Shaping a nanobody to a CRM domain-containing protein

The surface this nanobody covers on its target, a CRM domain-containing protein, is a patchwork of helices, strands and loops. Leucines, isoleucines and tyrosines offer nonpolar places to rest a side chain, while lysines and glutamates offer charge.

Target sequence: MTSKERAYLKSLASNIEPSFQVGKSSLTPEVTAAIAEAFNTKEIVKIAVLKNCFDDPKEIASMVAERTHSQVVQVIGRKIVLYKENKDKSRKNGSSAAEKQAGK

Starting nanobody: QVQLVESGGGMVQPGGSLRLSCAASGFPIYFATMSWVRRAPGKGPEWVSSISRFSGRTLYADSVKGRFTISRDNAKNTLYLQMNSLKPEDTALYYCAKNSVLNPRRYEDWGQGTQVTVSS

Computed backbone of the complex, before any changes:
Amino acid sequence: MTSKERAYLKSLASNIEPSFQVGKSSLTPEVTAAIAEAFNTKEIVKIAVLKNCFDDPKEIASMVAERTHSQVVQVIGRKIVLYKENKDKSRKNGSSAAEKQAGK
Amino acid sequence: QVQLVESGGGMVQPGGSLRLSCAASGFPIYFATMSWVRRAPGKGPEWVSSISRFSGRTLYADSVKGRFTISRDNAKNTLYLQMNSLKPEDTALYYCAKNSVLNPRRYEDWGQGTQVTVSS
């Protein structure tokens, strides 16, 4: 990932609420699997590392990115942003997607 | 302001070729996943092809694989659809669309479309 690509993704991620939390148990296989599954329908995932987690957010970011085959876009404070290209995009977007755009 | 303007449609005989263009403005096309979507007369919209942001990886609907080629020119900020071996069932209004970053199965911006008519 180039610096320009990362900067663009950072700007998009600023408006995203975390959809995953890492707490007292730190990064678990269950949370890792849930993040991996989220990438089936999303390209950007944001994680909050709660204050009761004593592991370093940067180390958690590296570990989850490796395990989910995603890339770390940003670690700011206790927030982690991951990116993974979605390879199944748009296959099921029949009539409803175009109708939304054309009518809305 | 995002704007997408399609061109290159027309009338061709079965077996013919056309190349559609989509001039994008308001954003660098390199950073967007882009799609072609078509609407045949009396039918709903049908996804045709997509090209991924950054990598430029391509995907095609089964009905067009081997006949259509999606591409982009990042310097000209333009998306293309090369259509070969055209069939009457390819007759449709063809739209250029910008996929949503948060949900790549949704489109956040569309062009006005360009008409492709394949008939004898």

Residues are numbered sequentially along each chain, not by an antibody scheme. All structures and binding effects here come from computation rather than measurement. Each design changes the nanobody and is compared with the reference, the best design so far.

Problem: What happens when Phe31 goes to Asn in CDR1 and Glu108 to Tyr in CDR3?

Solution: The design is predicted to bind worse, and the starting nanobody stays the reference. Phe31 rests against target Tyr8, while Glu108 has no stable partner. Losing that aromatic contact may be the cost, but the new design cannot be placed reliably and either change could be responsible.

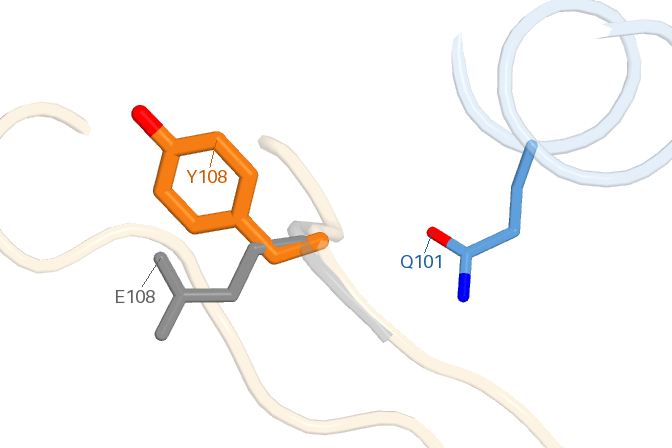
Glu108 to Tyr near target Gln101, overlaid on the reference pose, with the old side chain gray, the new one orange and the target blue. In every panel, a dashed line is a polar contact in that particular model; some don't hold up in repeat predictions, and the text doesn't count them.

Problem: What about Ser52 to Tyr in CDR2, with Val101 to Ile in CDR3?

Solution: This pair is predicted to bind better and becomes the reference. Ser52 hydrogen-bonds to target Glu85, whereas Tyr52 lies against Glu85 and Asn86 and bonds to the Asn86 backbone. Ile101 keeps valine's contacts with target Leu12 and Ile44, and its extra carbon may fill that nonpolar patch more fully. Neither change can be credited alone.

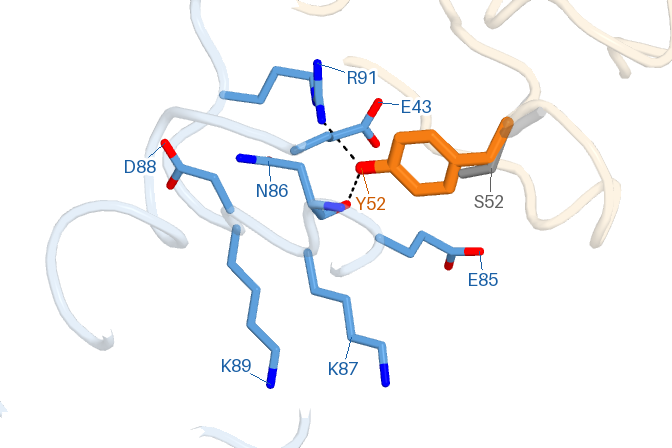
Ser52 to Tyr beside target Glu85, Asn86 and Lys87.

Problem: How do Tyr30 to Thr in CDR1 and Glu108 to Arg fare?

Solution: Predicted binding is worse, so both are dropped. Tyr30 leans on target Glu5 and hydrogen-bonds to it, while Glu108 only grazes target Gln101. Threonine may be too short to reach Glu5, though there is no trustworthy pose to confirm it.

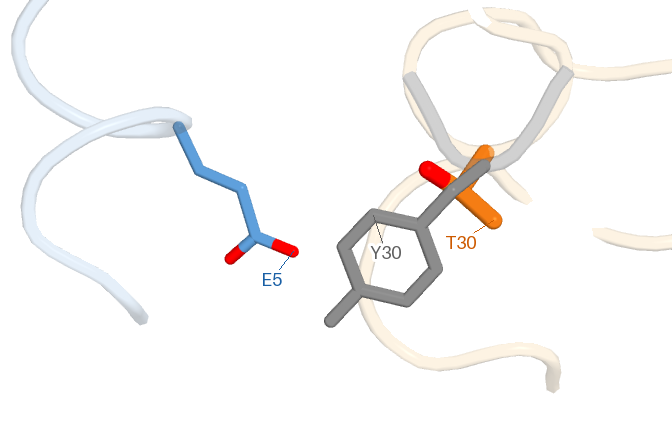
Tyr30 to Thr beside target Glu5.

Problem: What does Ser55 to His do in CDR2?

Solution: The design is predicted to bind about the same, and the reference stands. Serine's hydrogen bond to target Glu85 disappears, and histidine finds no lasting contact. Either that bond matters little, or a new one from nanobody Arg105 to target Ser90 offsets it.

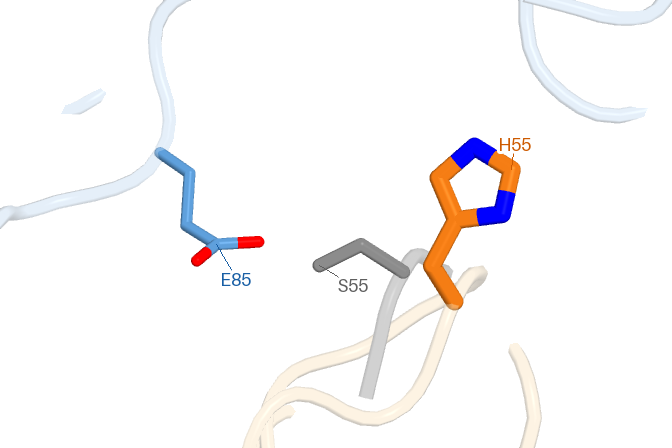
Ser55 to His beside target Glu85.

Problem: What if Tyr52 goes to Ser and its neighbor Arg53 to Pro?

Solution: The result is predicted to bind far worse and is set aside. In the reference, Tyr52 touches target Glu85 and Asn86, and Arg53 forms a salt bridge with target Glu43. Proline has no charge and restricts the backbone, so it may both remove the bridge and distort CDR2. The new pose is too uncertain to check this.

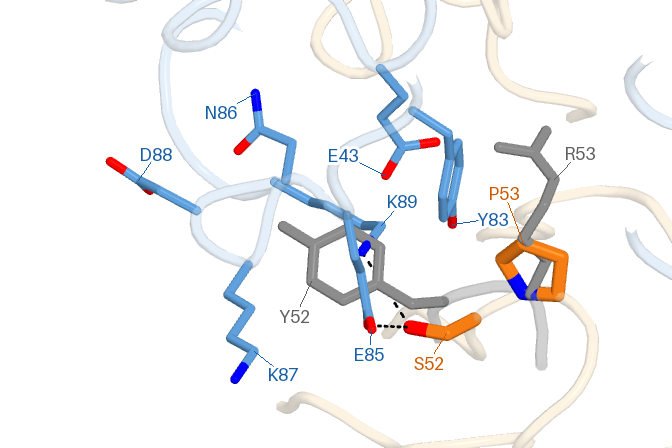
Tyr52 to Ser and Arg53 to Pro near target Glu43, Tyr83, Glu85 and Asn86.

Problem: What comes of Arg105 to Gln and Tyr107 to Phe in CDR3?

Solution: Predicted binding is essentially unchanged, and neither is kept. Position 105 only brushes the target with either side chain. Phe107 lacks tyrosine's hydrogen bond to the backbone of target Asn93, but stays against Gly94 and Ala98 and bonds through its own backbone to target Gln101. The hydroxyl seems dispensable.

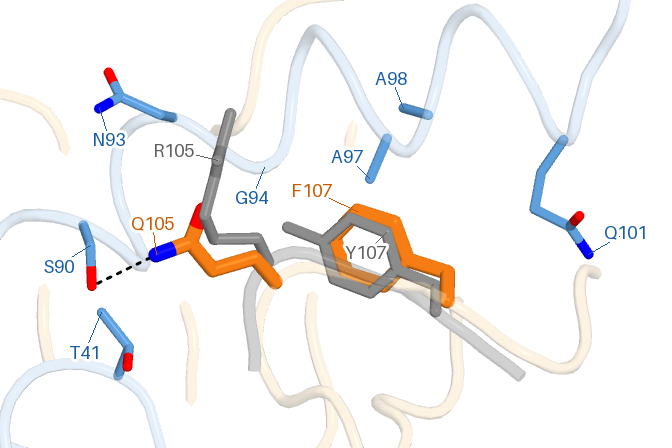
Arg105 to Gln and Tyr107 to Phe near target Asn93, Gly94, Ala97 and Ala98.

Problem: How does CDR3 respond to Asn99 to Glu and Asp109 to Ile?

Solution: The design is predicted to bind better, and both changes carry forward. Neither old residue holds a steady contact. Glu99 now makes a salt bridge with target Arg91, while Ile109 still has no partner. The charge pair is the visible explanation, although an indirect effect of Ile109 remains possible.

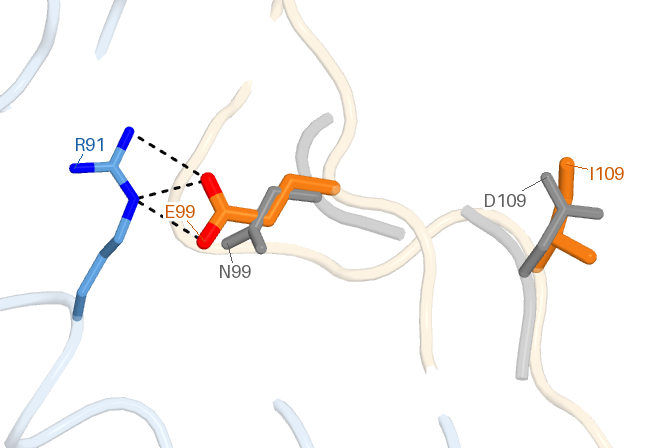
Asn99 to Glu and Asp109 to Ile, with target Arg91.

Problem: What about Phe54 to Tyr in CDR2, with Leu102 to Thr in CDR3?

Solution: This design is predicted to bind far worse, so the reference holds. Phe54 sits among target Glu5, Leu9 and Tyr83, and Leu102 rests on target Ile16. Both changes bring a hydroxyl to a largely nonpolar contact, where burying it could be costly. Without a dependable pose, that remains an inference.

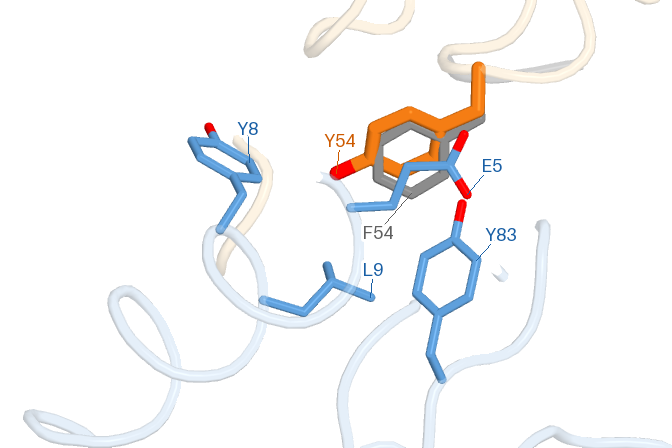
Phe54 to Tyr, overlaid on the reference pose, among target Glu5, Tyr8, Leu9 and Tyr83.

Problem: What happens with Phe54 to Ile and Arg105 to Gly?

Solution: The pair is predicted to bind far worse and is discarded. Ile54 leaves phenylalanine's site for target Glu85, and the nanobody shifts, bringing its Phe27 onto target Tyr8 and its Pro28 onto target Lys4. Position 105 makes little contact before or after. Losing the flat ring is the likelier cause, though glycine could also loosen CDR3.

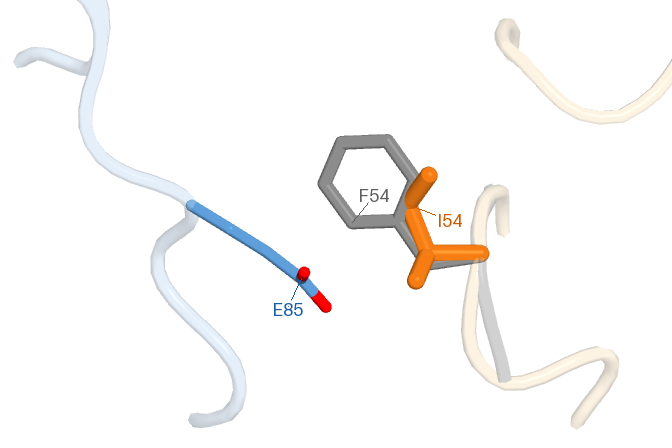
Phe54 to Ile near target Glu85, with the reference overlaid on the new pose.

Problem: How do Phe31 to Met and Ile101 to Val compare with the reference?

Solution: Together they are predicted to bind worse, and neither stays. Met31 keeps contact with target Tyr8 but loses Lys4. Val101 still touches target Leu12 and Ile44, but lacks the backbone hydrogen bond that Ile101 makes to Glu43. Either loss could contribute.

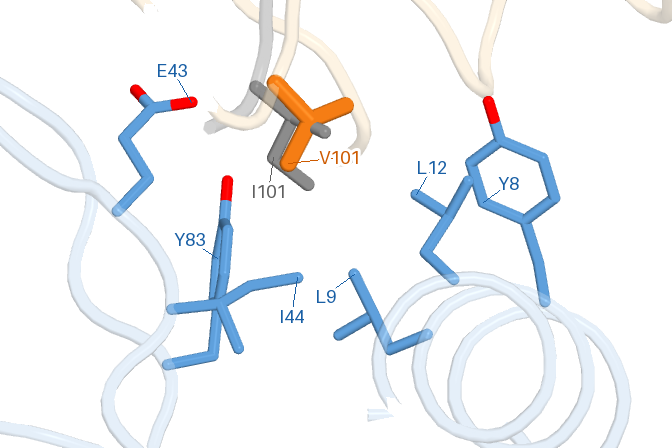
Ile101 to Val near target Leu12, Glu43 and Ile44.

Problem: What do Arg57 to Gln in CDR2 and Tyr107 to Glu do?

Solution: Predicted binding is worse, and the reference is retained. Gln57 replaces a like-charge encounter with target Lys87 by a hydrogen bond, but gives up a salt bridge to Glu85. Glu107 trades contact with target Ala98 for a salt bridge to Lys100. The pose also moves, and nanobody Glu99 loses its bridge to target Arg91, so the losses apparently outweigh the local gains.

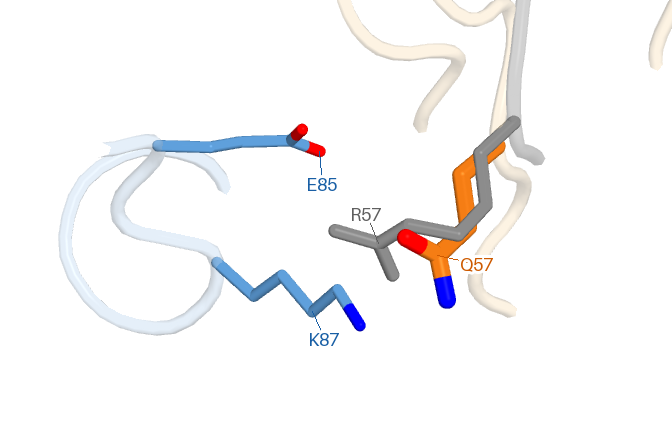
Arg57 to Gln beside target Glu85 and Lys87.

Problem: What if Phe54 goes to Asn and Glu99 to Gln?

Solution: The design is predicted to bind worse and is not kept. As the nanobody shifts, Asn54 hydrogen-bonds to target Glu85, abandoning Glu5, Leu9 and Tyr83. Neutral Gln99 loses the salt bridge to target Arg91. The new hydrogen bond seems a poor exchange for ring packing and a charge pair.

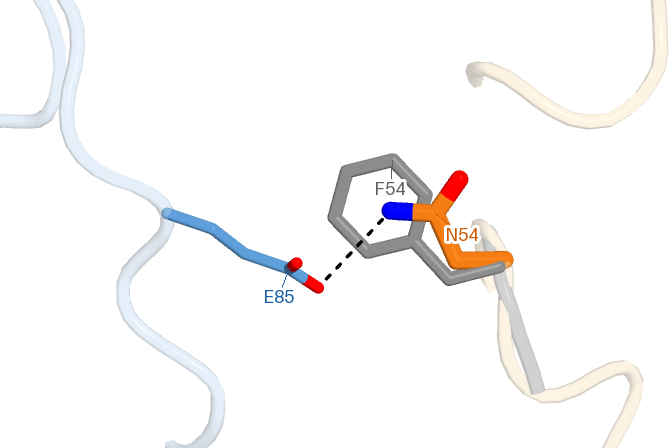
Phe54 to Asn near target Glu85, with the reference overlaid on the new pose.

Problem: What does Arg105 to Val do alone?

Solution: Binding is predicted to stay about level, so arginine remains. It only skims target Thr41, Ser90 and Ala97, and valine skims Ala97 in a shifted pose. This tolerance suggests that Phe54 to Ile drove the earlier loss with Arg105 to Gly, although glycine may behave differently from valine.

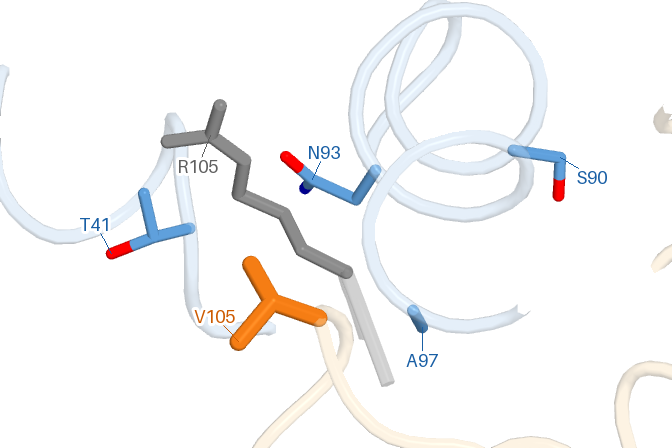
Arg105 to Val near target Thr41, Ser90, Asn93 and Ala97.

Problem: How does Pro104 to Val fare in CDR3?

Solution: It is predicted to bind far better and becomes the reference. Proline lies against target Thr41, Lys42 and Glu43, but has no backbone NH to donate. Val104 forms a backbone-to-backbone hydrogen bond with Thr41 and nestles against Thr41, Glu43 and Asn86. Nanobody Ile101 also gains packing with target Glu43 and Tyr83. Freeing the backbone probably lets the loop settle more closely.

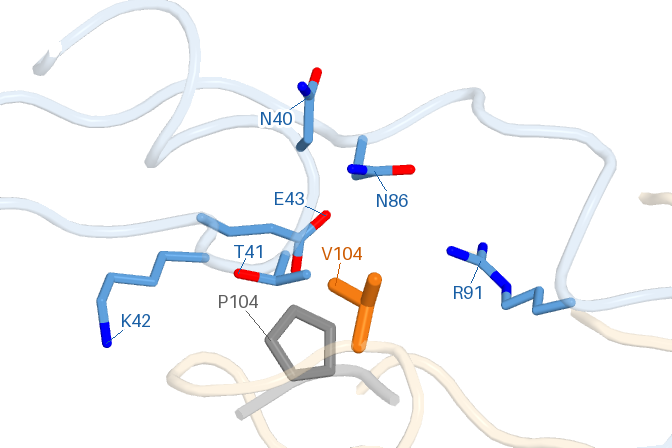
Pro104 to Val among target Thr41, Lys42, Glu43 and Asn86.

Problem: What comes of Tyr52 to Ser with Asn103 to Asp in CDR3?

Solution: This pair is predicted to bind better, and both join the reference. Ser52 exchanges tyrosine's bond to the target Asn86 backbone for one to Glu85. Position 103 hardly reaches target Thr41 either way, so its contacts explain little. Elsewhere, nanobody Asp62 gains a salt bridge to target Lys89, and Leu102 a backbone hydrogen bond to target Lys42. The credit cannot be divided, but tyrosine appears unnecessary at 52.

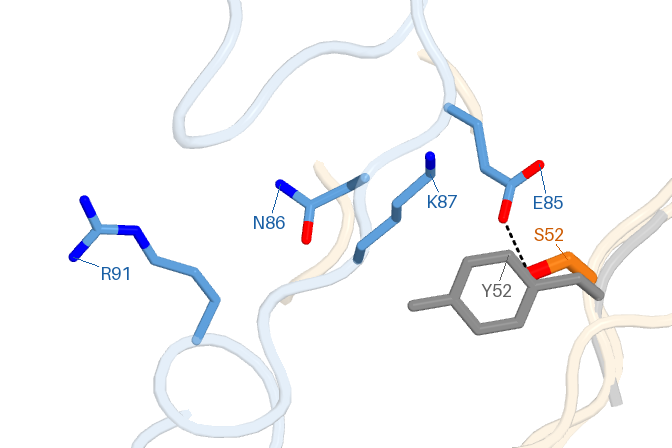
Tyr52 to Ser beside target Glu85, Asn86 and Lys87.

Problem: What does Ile101 to Val do by itself?

Solution: The design is predicted to bind worse, so isoleucine stays. Valine preserves the backbone bond to target Glu43 and the packing with Leu12, Glu43 and Ile44, but no longer reaches Tyr83. With the change isolated, isoleucine's extra carbon looks useful for filling this patch.

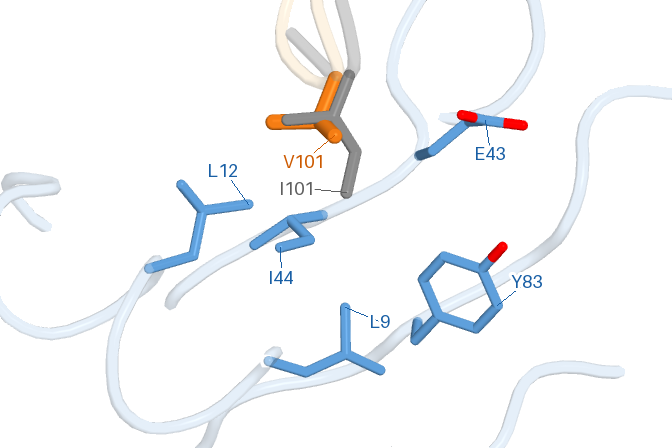
Ile101 to Val among target Leu12, Glu43, Ile44 and Tyr83.

The best design overall carries Asn99 to Glu, Val101 to Ile, Asn103 to Asp, Pro104 to Val and Asp109 to Ile. It is predicted to bind far better than the start, with a confidently modelled interface.

Final nanobody: QVQLVESGGGMVQPGGSLRLSCAASGFPIYFATMSWVRRAPGKGPEWVSSISRFSGRTLYADSVKGRFTISRDNAKNTLYLQMNSLKPEDTALYYCAKESILDVRRYEIWGQGTQVTVSS

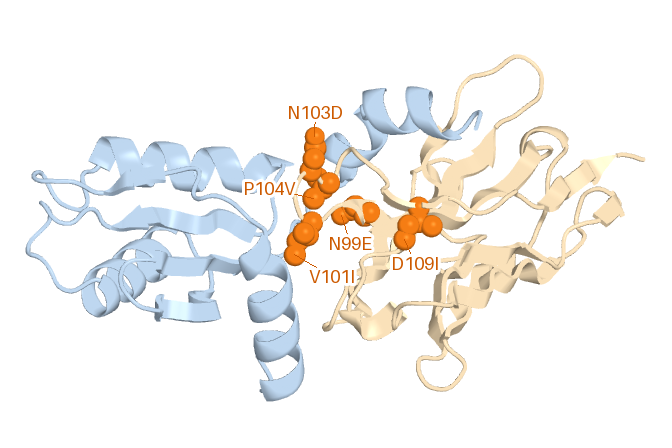
The final complex, with the target pale blue, the nanobody pale orange and side chains that differ from the start as orange spheres.

Against this target, the predictions most clearly favor a CDR3 that fits closely along target residues 41 to 44. That means valine at nanobody position 104, with a backbone free to hydrogen-bond, and isoleucine at 101, long enough to span target Leu12, Ile44 and Tyr83.

Paired changes give less direct support to nanobody Phe54 against target Leu9 and Tyr83, aromatic rings at 30 and 31, and a nonpolar residue at 102. They also favor nanobody Arg53 opposite target Glu43, and an acid at 99, which pairs with target Arg91 or, in the final model, Lys92. Nanobody positions 55 and 105 look tolerant, and serine suffices at 52. The predictions argue against proline at 104 and a shorter side chain at 101, and probably against proline at 53 or replacing Phe54, even with tyrosine.